# Fitting a nanobody to a Vibrionaceae phage protein

The target, a phage protein from Vibrionaceae, presents a chemically mixed site in which aromatic and aliphatic side chains lie among charged groups and exposed backbone. A binder must cover the nonpolar patches while supplying partners for the polar groups it buries. All structures and binding outcomes here come from computational prediction, not experiment.

Target sequence: MAIQAVEVKRDEMGNFVHPDYPWALESGDYADVAMWFVDHGLFYQVDLFDRSASEELKREFYQSESKNLTIWNPKPPCAGAFLLAIQNYEDEPYAVWAVHAEQIRAV

Starting nanobody: QVQLQESGGGLVQPGGSLRLSCAASGSILGDFDVGWYRQPPGKQREWVATILVLGRTSYADSVKGRFAISRDNAKNTVYLQMNDLKPEDTAVYYCNAMYFIEESWGQGTQVTVSS

A model of the two together, with the target as the first chain:
Amino acid sequence: MAIQAVEVKRDEMGNFVHPDYPWALESGDYADVAMWFVDHGLFYQVDLFDRSASEELKREFYQSESKNLTIWNPKPPCAGAFLLAIQNYEDEPYAVWAVHAEQIRAV
Amino acid sequence: QVQLQESGGGLVQPGGSLRLSCAASGSILGDFDVGWYRQPPGKQREWVATILVLGRTSYADSVKGRFAISRDNAKNTVYLQMNDLKPEDTAVYYCNAMYFIEESWGQGTQVTVSS
Repeated sequence: MAIQAVEVKRDEMGNFVHPDYPWALESGDYADVAMWFVDHGLFYQVDLFDRSASEELKREFYQSESKNLTIWNPKPPCAGAFLLAIQNYEDEPYAVWAVHAEQIRAV
Repeated sequence: QVQLQESGGGLVQPGGSLRLSCAASGSILGDFDVGWYRQPPGKQREWVATILVLGRTSYADSVKGRFAISRDNAKNTVYLQMNDLKPEDTAVYYCNAMYFIEESWGQGTQVTVSS
């Protein structure tokens, strides 16, 4: 079955996880990560908050006691990309995007 | 497009150690999944180790416990620490970087483990 975009419903802290999220990205087993994306015909991109957010947004987030991610709205890397996750893991916020490889021109 | 340059290869005796470097220019390597591959003489290129953007690492069974991959974002460089080297580790070692649909390879560095 093709993995499909779902409605992004972020929780009160701004977290979102797609139902089919590839938990292998958290474990670091590259063979499982590579296989999962290949088997589903997907390219993916990880957006790290510390590298993508403005200095003003980073200051706001890290000076807060709540560490609420609702202030961060990462943008898709291309048309047709859909979100697999927005999470804050051990104060390292990140977003994971996917796009179907068939939607990308070969050149 | 990111440009990759491997270094640190050479001749070493069995049981020895080497540290390979994969230095990048043109892009920030910290946004890439970075892997090391090797091509032994007369054989196909095989995967060795990978470090993901999120920092998780993984290794081929043949090198687990002996090799360690790491990333230094300040230097825009990924390393492969190779310990307890064996003649079977003799190969040209290649660095690979993946970002979304972009894939780049270095030119390779020779590692020779011989008495």

Numbering runs sequentially along each chain, without an antibody scheme. Residues belong to the binder unless marked as the target's. Each step is compared with the parent, the best design up to that point.

## The three binding loops

Step 1. The model predicts much weaker binding for p.Asp33Asn/p.Ile101Leu. In the parent, Asp33 in CDR1 hydrogen-bonds to target Tyr44, and Ile101 in CDR3 rests against target Phe43 and Ile104. The variant has no reliable docked structure. One change removes a charge and the other moves a methyl branch, and either could be responsible.

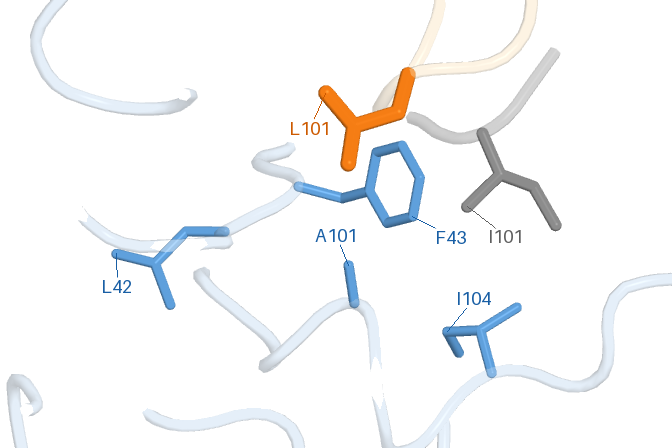
The p.Ile101Leu change, overlaid on the parent's pose near target Phe43 and Ile104, with the old side chain gray, the new one orange and target residues blue. In every panel, a dashed line is a polar contact in that particular model; some don't hold up in repeat predictions, and the text doesn't count them.

Step 2. When p.Val53Ala/p.Phe100Lys is introduced, predicted binding falls sharply, and the model cannot place the binder with confidence. Val53 in CDR2 normally meets target Val46 and Leu48, while Phe100 in CDR3 lies among target Phe43, Tyr44, Gln45, Pro77, Cys78 and Val99. Alanine offers less nonpolar surface, and lysine brings charge into largely hydrophobic surroundings, so both are plausible liabilities.

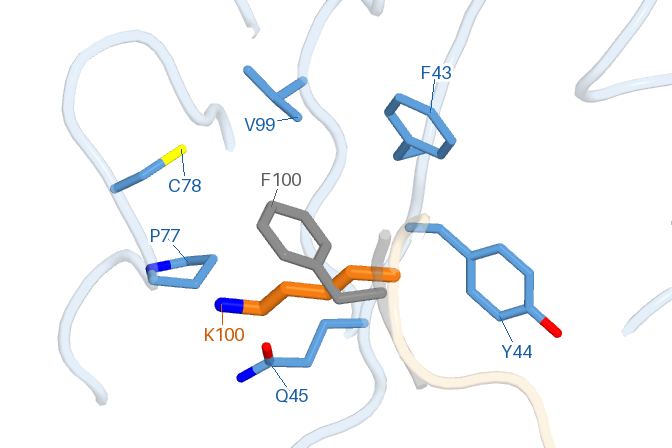
The p.Phe100Lys change, overlaid on the parent's pose beside target Phe43, Tyr44, Pro77 and Val99.

Step 3. The expected effect of p.Thr50Met/p.Leu54Ile on affinity is detrimental. In the parent's CDR2, Thr50 touches target Tyr30, and Leu54 touches target Val46 and Tyr94. The variant's pose is uncertain. Methionine may be too long or isoleucine branched in the wrong place, but the pair cannot be separated.

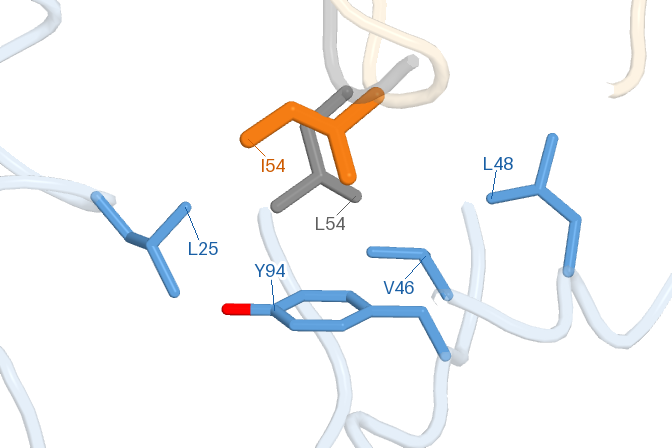
The p.Leu54Ile change with target Leu25, Val46, Leu48 and Tyr94.

## CDR1 and the adjoining surface

Step 4. For p.Gly30Arg/p.Met98Gln, the model predicts improved binding. Gly30 in CDR1 offers a backbone hydrogen bond to target Arg51, whereas Arg30 lies against both target Leu48 and Arg51, and Ile28 now reaches that arginine too. Despite the like charges, arginine's long aliphatic stem can serve as packing surface. In CDR3, Met98 has no steady contact and Gln98 only grazes target Phe43. Both changes are carried forward.

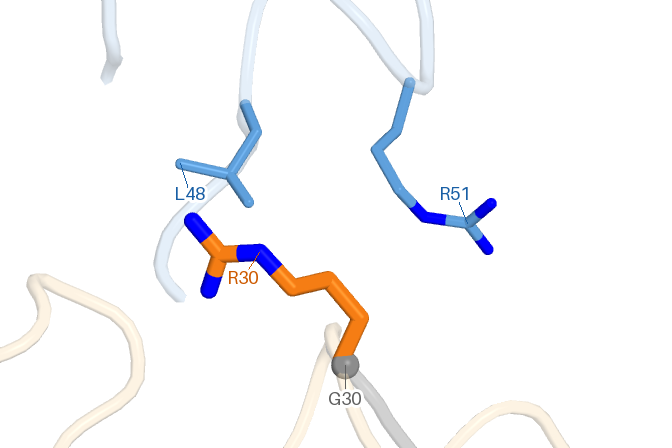
The p.Gly30Arg change beside target Leu48 and Arg51.

Step 5. With p.Asp33Glu in the parent, modelled binding is greatly weakened and no dependable pose emerges. Glutamate keeps the charge but adds a methylene group. In this background, the extra length may misplace the carboxylate that hydrogen-bonds to target Tyr44.

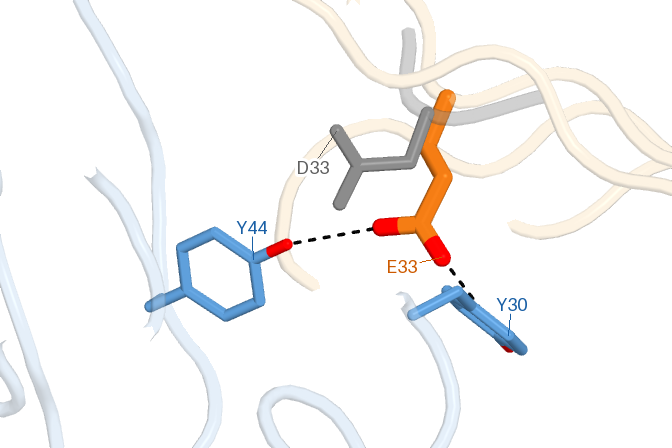
The p.Asp33Glu change near target Tyr30 and Tyr44.

Step 6. The predicted effect of p.Val53Met on affinity is strongly detrimental. Valine sits against target Val46 and Leu48, but with methionine the binder has no convincing placement. Both residues are nonpolar, which suggests that this spot calls for a compact shape as well as hydrophobicity.

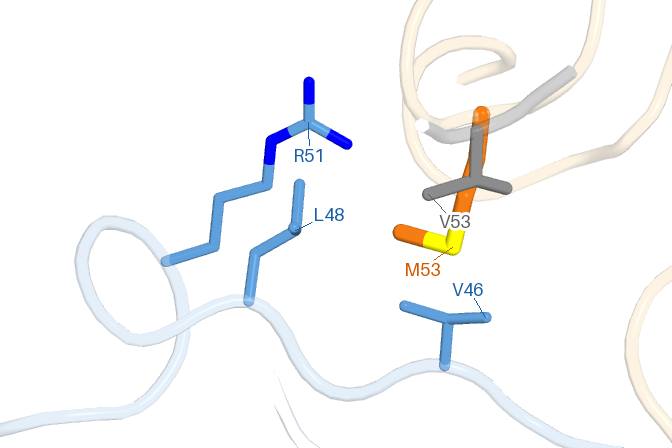
The p.Val53Met change with target Val46, Leu48 and Arg51.

Step 7. The model predicts essentially unaltered binding for p.Phe32Tyr. Neither ring makes a steady target contact from this CDR1 position, so the added hydroxyl apparently has nothing to gain or disturb. The parent keeps phenylalanine.

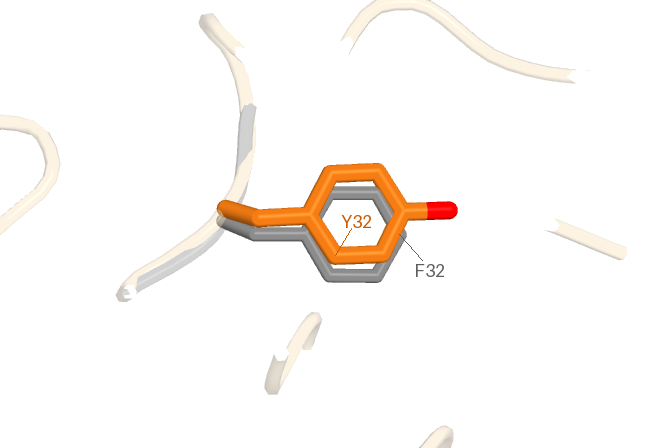
The p.Phe32Tyr change, with no target residue close enough to be drawn.

Step 8. When p.Arg30Ser is introduced, predicted binding weakens. Serine loses arginine's contact with target Leu48 and only brushes target Arg51. Elsewhere, Ser58 loses a hydrogen bond to the backbone of target Gly28. Because Gln98 is still present, the result suggests that arginine's reach contributes to the gain in step 4.

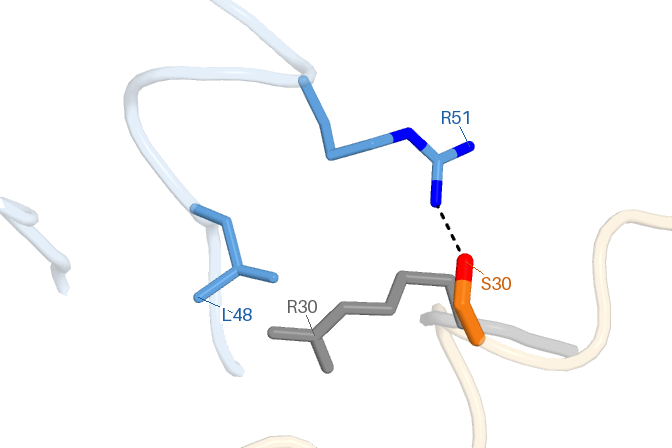
The p.Arg30Ser change beside target Leu48 and Arg51.

## The target's loop and strands

Step 9. The expected effect of p.Ser58Arg on affinity is severely detrimental. Ser58 in CDR2 lies against target Asp29 and hydrogen-bonds to the backbone of target Gly28 and Tyr30. Arginine might in principle pair with the aspartate, yet it yields no reliable pose. It is probably too long for so close an approach to the backbone.

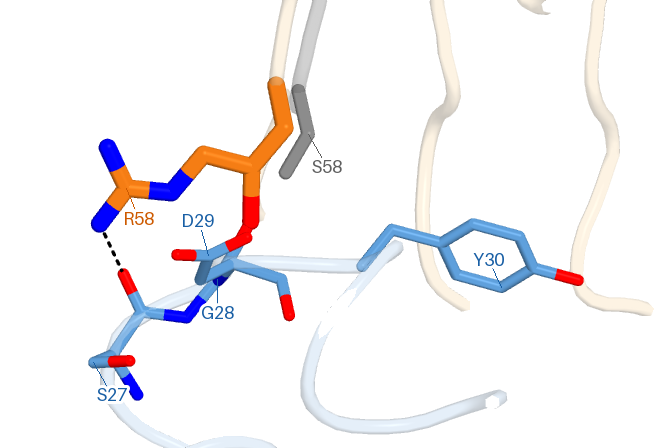
The p.Ser58Arg change along target Ser27, Gly28, Asp29 and Tyr30.

Step 10. For p.Ser58Asn/p.Phe100Trp, the model predicts impaired binding. Asn58 keeps the hydrogen bond to the backbone of target Gly28 but loses the one to target Tyr30. Trp100 retains phenylalanine's neighbors and adds target Trp97 and Ala98, but lacks its backbone-to-backbone hydrogen bond with target Tyr44. Asp31 gains packing against target Arg51, while Leu54 slips off target Val46. The added contact apparently fails to repay these losses, though neither change can be singled out.

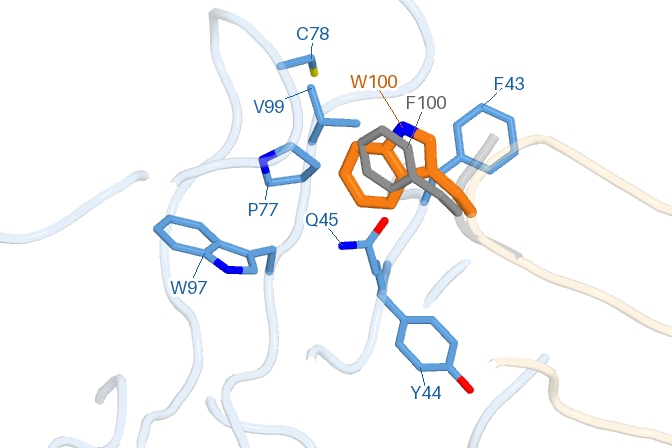
The p.Phe100Trp change among target Phe43, Tyr44, Pro77, Trp97 and Val99.

Step 11. When p.Asp33Glu/p.Tyr99Arg is introduced, predicted binding improves greatly. Tyr99 in CDR3 has no steady contact in the current parent. Arg99 lies along target Gln45, hydrogen-bonds to the backbone of target Val46 and forms a salt bridge with target Asp47. Glu33 preserves the hydrogen bond to target Tyr44 and adds packing against it. Arg56 and Ser58 each give up a contact with target Gly28.

Glu33 alone fares badly in step 5, so the gain presumably comes from Arg99 or from the two together. Both changes enter the parent.

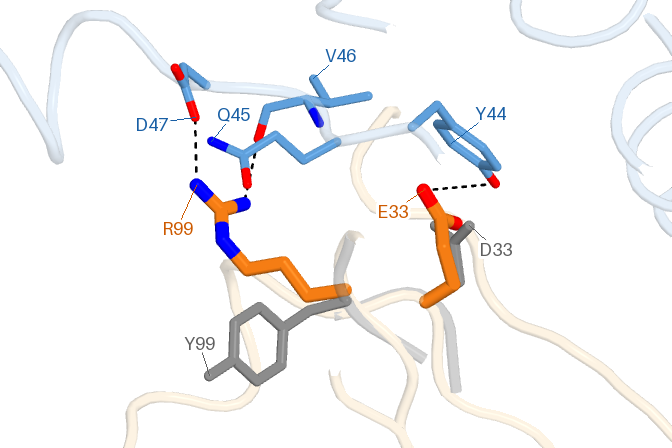
The p.Asp33Glu/p.Tyr99Arg changes along target Tyr44, Gln45, Val46 and Asp47.

Step 12. The predicted effect of p.Ser58Thr/p.Arg99Thr on affinity is strongly detrimental, and the pose becomes uncertain. Threonine at 99 has neither the length nor the charge to bridge to target Asp47. At 58 it keeps a hydroxyl but adds a methyl group where serine meets target Asp29 and Tyr30. The loss may reflect either change.

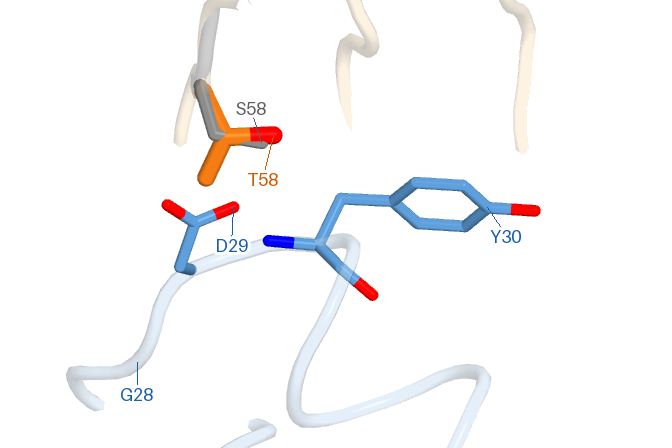
The p.Ser58Thr change, overlaid on the parent's pose beside target Gly28, Asp29 and Tyr30.

Step 13. The model predicts far weaker binding for p.Glu33Met, with no trustworthy docked structure. Methionine is similar in length to glutamate but cannot reproduce the carboxylate's strong hydrogen bond to target Tyr44. Packing alone seems insufficient here.

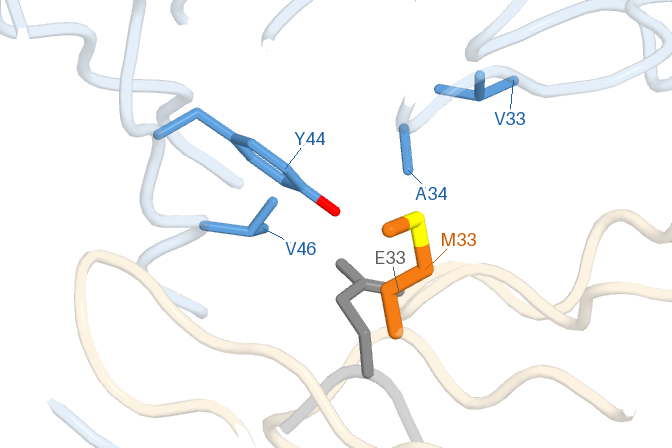
The p.Glu33Met change near target Val33, Tyr44 and Val46.

Step 14. With p.Asp31Gln in the parent, modelled binding drops steeply and the binder has no settled position. Asp31 in CDR1 packs against target Arg51 and forms a salt bridge with it. Glutamine is longer and neutral, and losing the charge pair is the likeliest explanation.

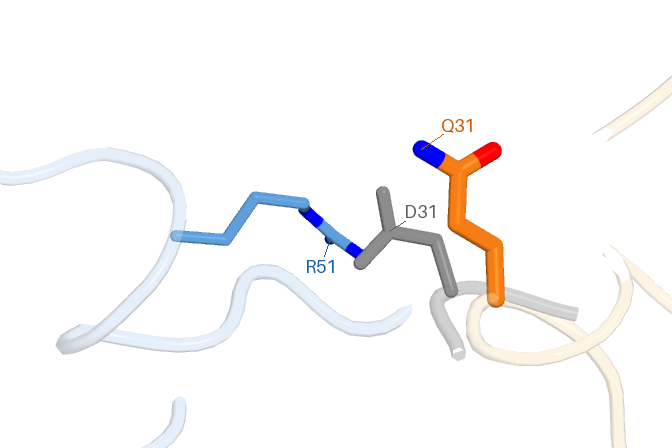
The p.Asp31Gln change beside target Arg51.

Step 15. The expected effect of p.Leu54Phe/p.Arg99Glu on affinity is severely detrimental, again without a reliable pose. Leu54 fits among target Leu25, Val46 and Tyr94, where a ring may be too bulky. Glu99 would replace the salt bridge to target Asp47 with two like charges. Either could account for the result.

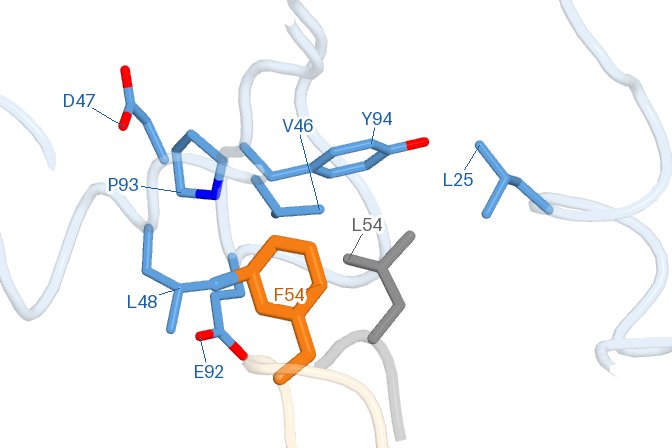
The p.Leu54Phe change among target Leu25, Val46, Leu48 and Tyr94.

## Around target Tyr30

Step 16. For p.Thr50Gly, the model predicts improved binding. Threonine packs against target Tyr30, whereas glycine scarcely reaches it. Ser58 also stops packing against that residue, but framework Tyr37 gains a hydrogen bond to it. Removing a side chain may let the target's ring settle toward this new partner. Gly50 is carried forward.

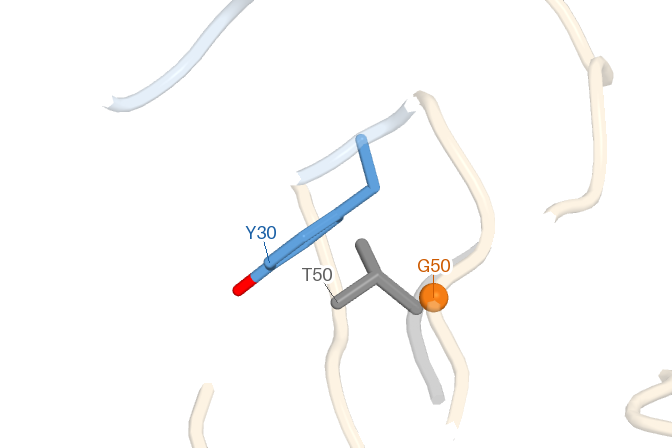
The p.Thr50Gly change beside target Tyr30.

Step 17. When p.Ser58Pro is introduced, predicted binding weakens. Proline touches target Gly28, Asp29 and Tyr30, and framework Trp47 gains contact with target Ala31. However, proline cannot donate a hydrogen bond, and serine's bond to the backbone of target Tyr30 disappears, as does the bond from Tyr37. These polar contacts seem to outweigh the extra packing.

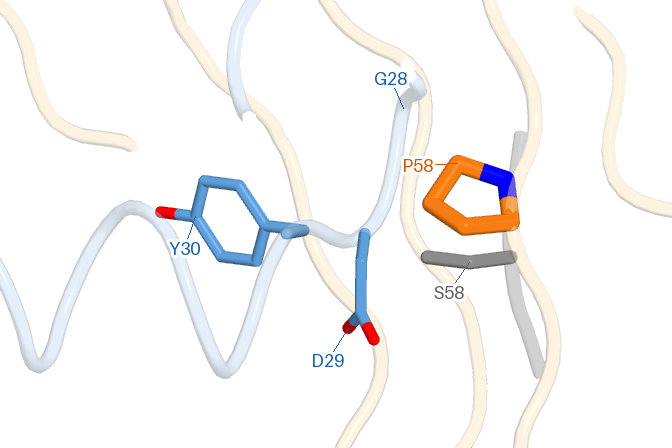
The p.Ser58Pro change with target Gly28, Asp29 and Tyr30.

Step 18. The predicted effect of p.Ser58Leu on affinity is strongly detrimental. Leucine packs against target Asp29 and Tyr30, but the hydrogen bonds from positions 58 and 37 to target Tyr30 are both lost. A bulky nonpolar group appears poorly suited to this stretch of exposed backbone.

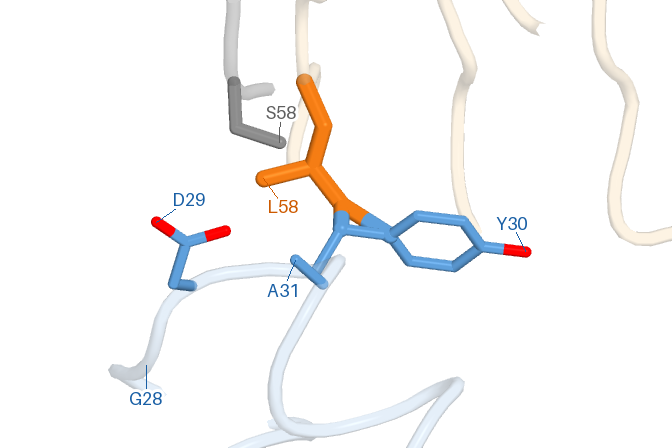
The p.Ser58Leu change with target Gly28, Asp29, Tyr30 and Ala31.

## The interface as a whole

The best design is the product of step 16 and carries p.Gly30Arg/p.Asp33Glu/p.Thr50Gly/p.Met98Gln/p.Tyr99Arg. Its interface is modelled with confidence, and its predicted binding is far better than that of the starting nanobody.

Final sequence: QVQLQESGGGLVQPGGSLRLSCAASGSILRDFEVGWYRQPPGKQREWVAGILVLGRTSYADSVKGRFAISRDNAKNTVYLQMNDLKPEDTAVYYCNAQRFIEESWGQGTQVTVSS

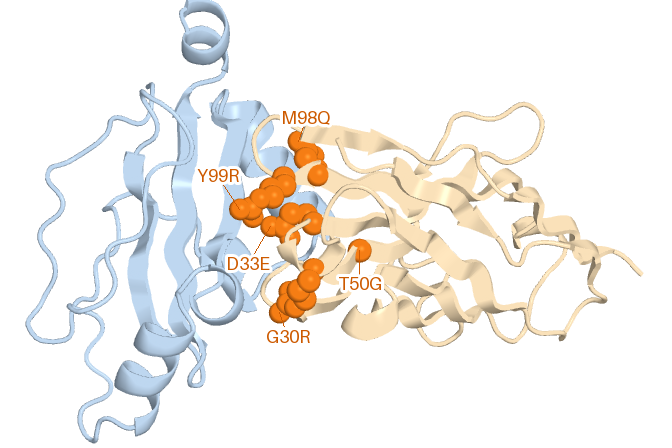
The final complex, with the target pale blue, the binder pale orange and the side chains that differ from the start as orange spheres.

The predictions favor well-placed charged groups: Asp31 opposite target Arg51, Arg99 opposite target Asp47, and a carboxylate at 33 for target Tyr44. Glutamate at 33 is favored only in the company of Arg99. At 30, the long arginine side chain is preferred, covering target Leu48 and Arg51.

The nonpolar contacts come from compact Val53 and from Leu54, both against target Val46, and from Phe100 and Ile101 around target Phe43. Of these, only Val53 is tested alone, so the case for the others is less direct. Around target Tyr30, the predictions favor small residues: glycine at 50, which appears to admit a hydrogen bond from Tyr37, and serine at 58 to bond with the target's backbone.

The changes to avoid are those that remove or reverse the charges at 31, 33 and 99, shorten 30, lengthen 53, or put larger side chains at 50 and 58. On this target, the predictions do not reward extra contact that comes at the cost of an established hydrogen bond to Tyr30.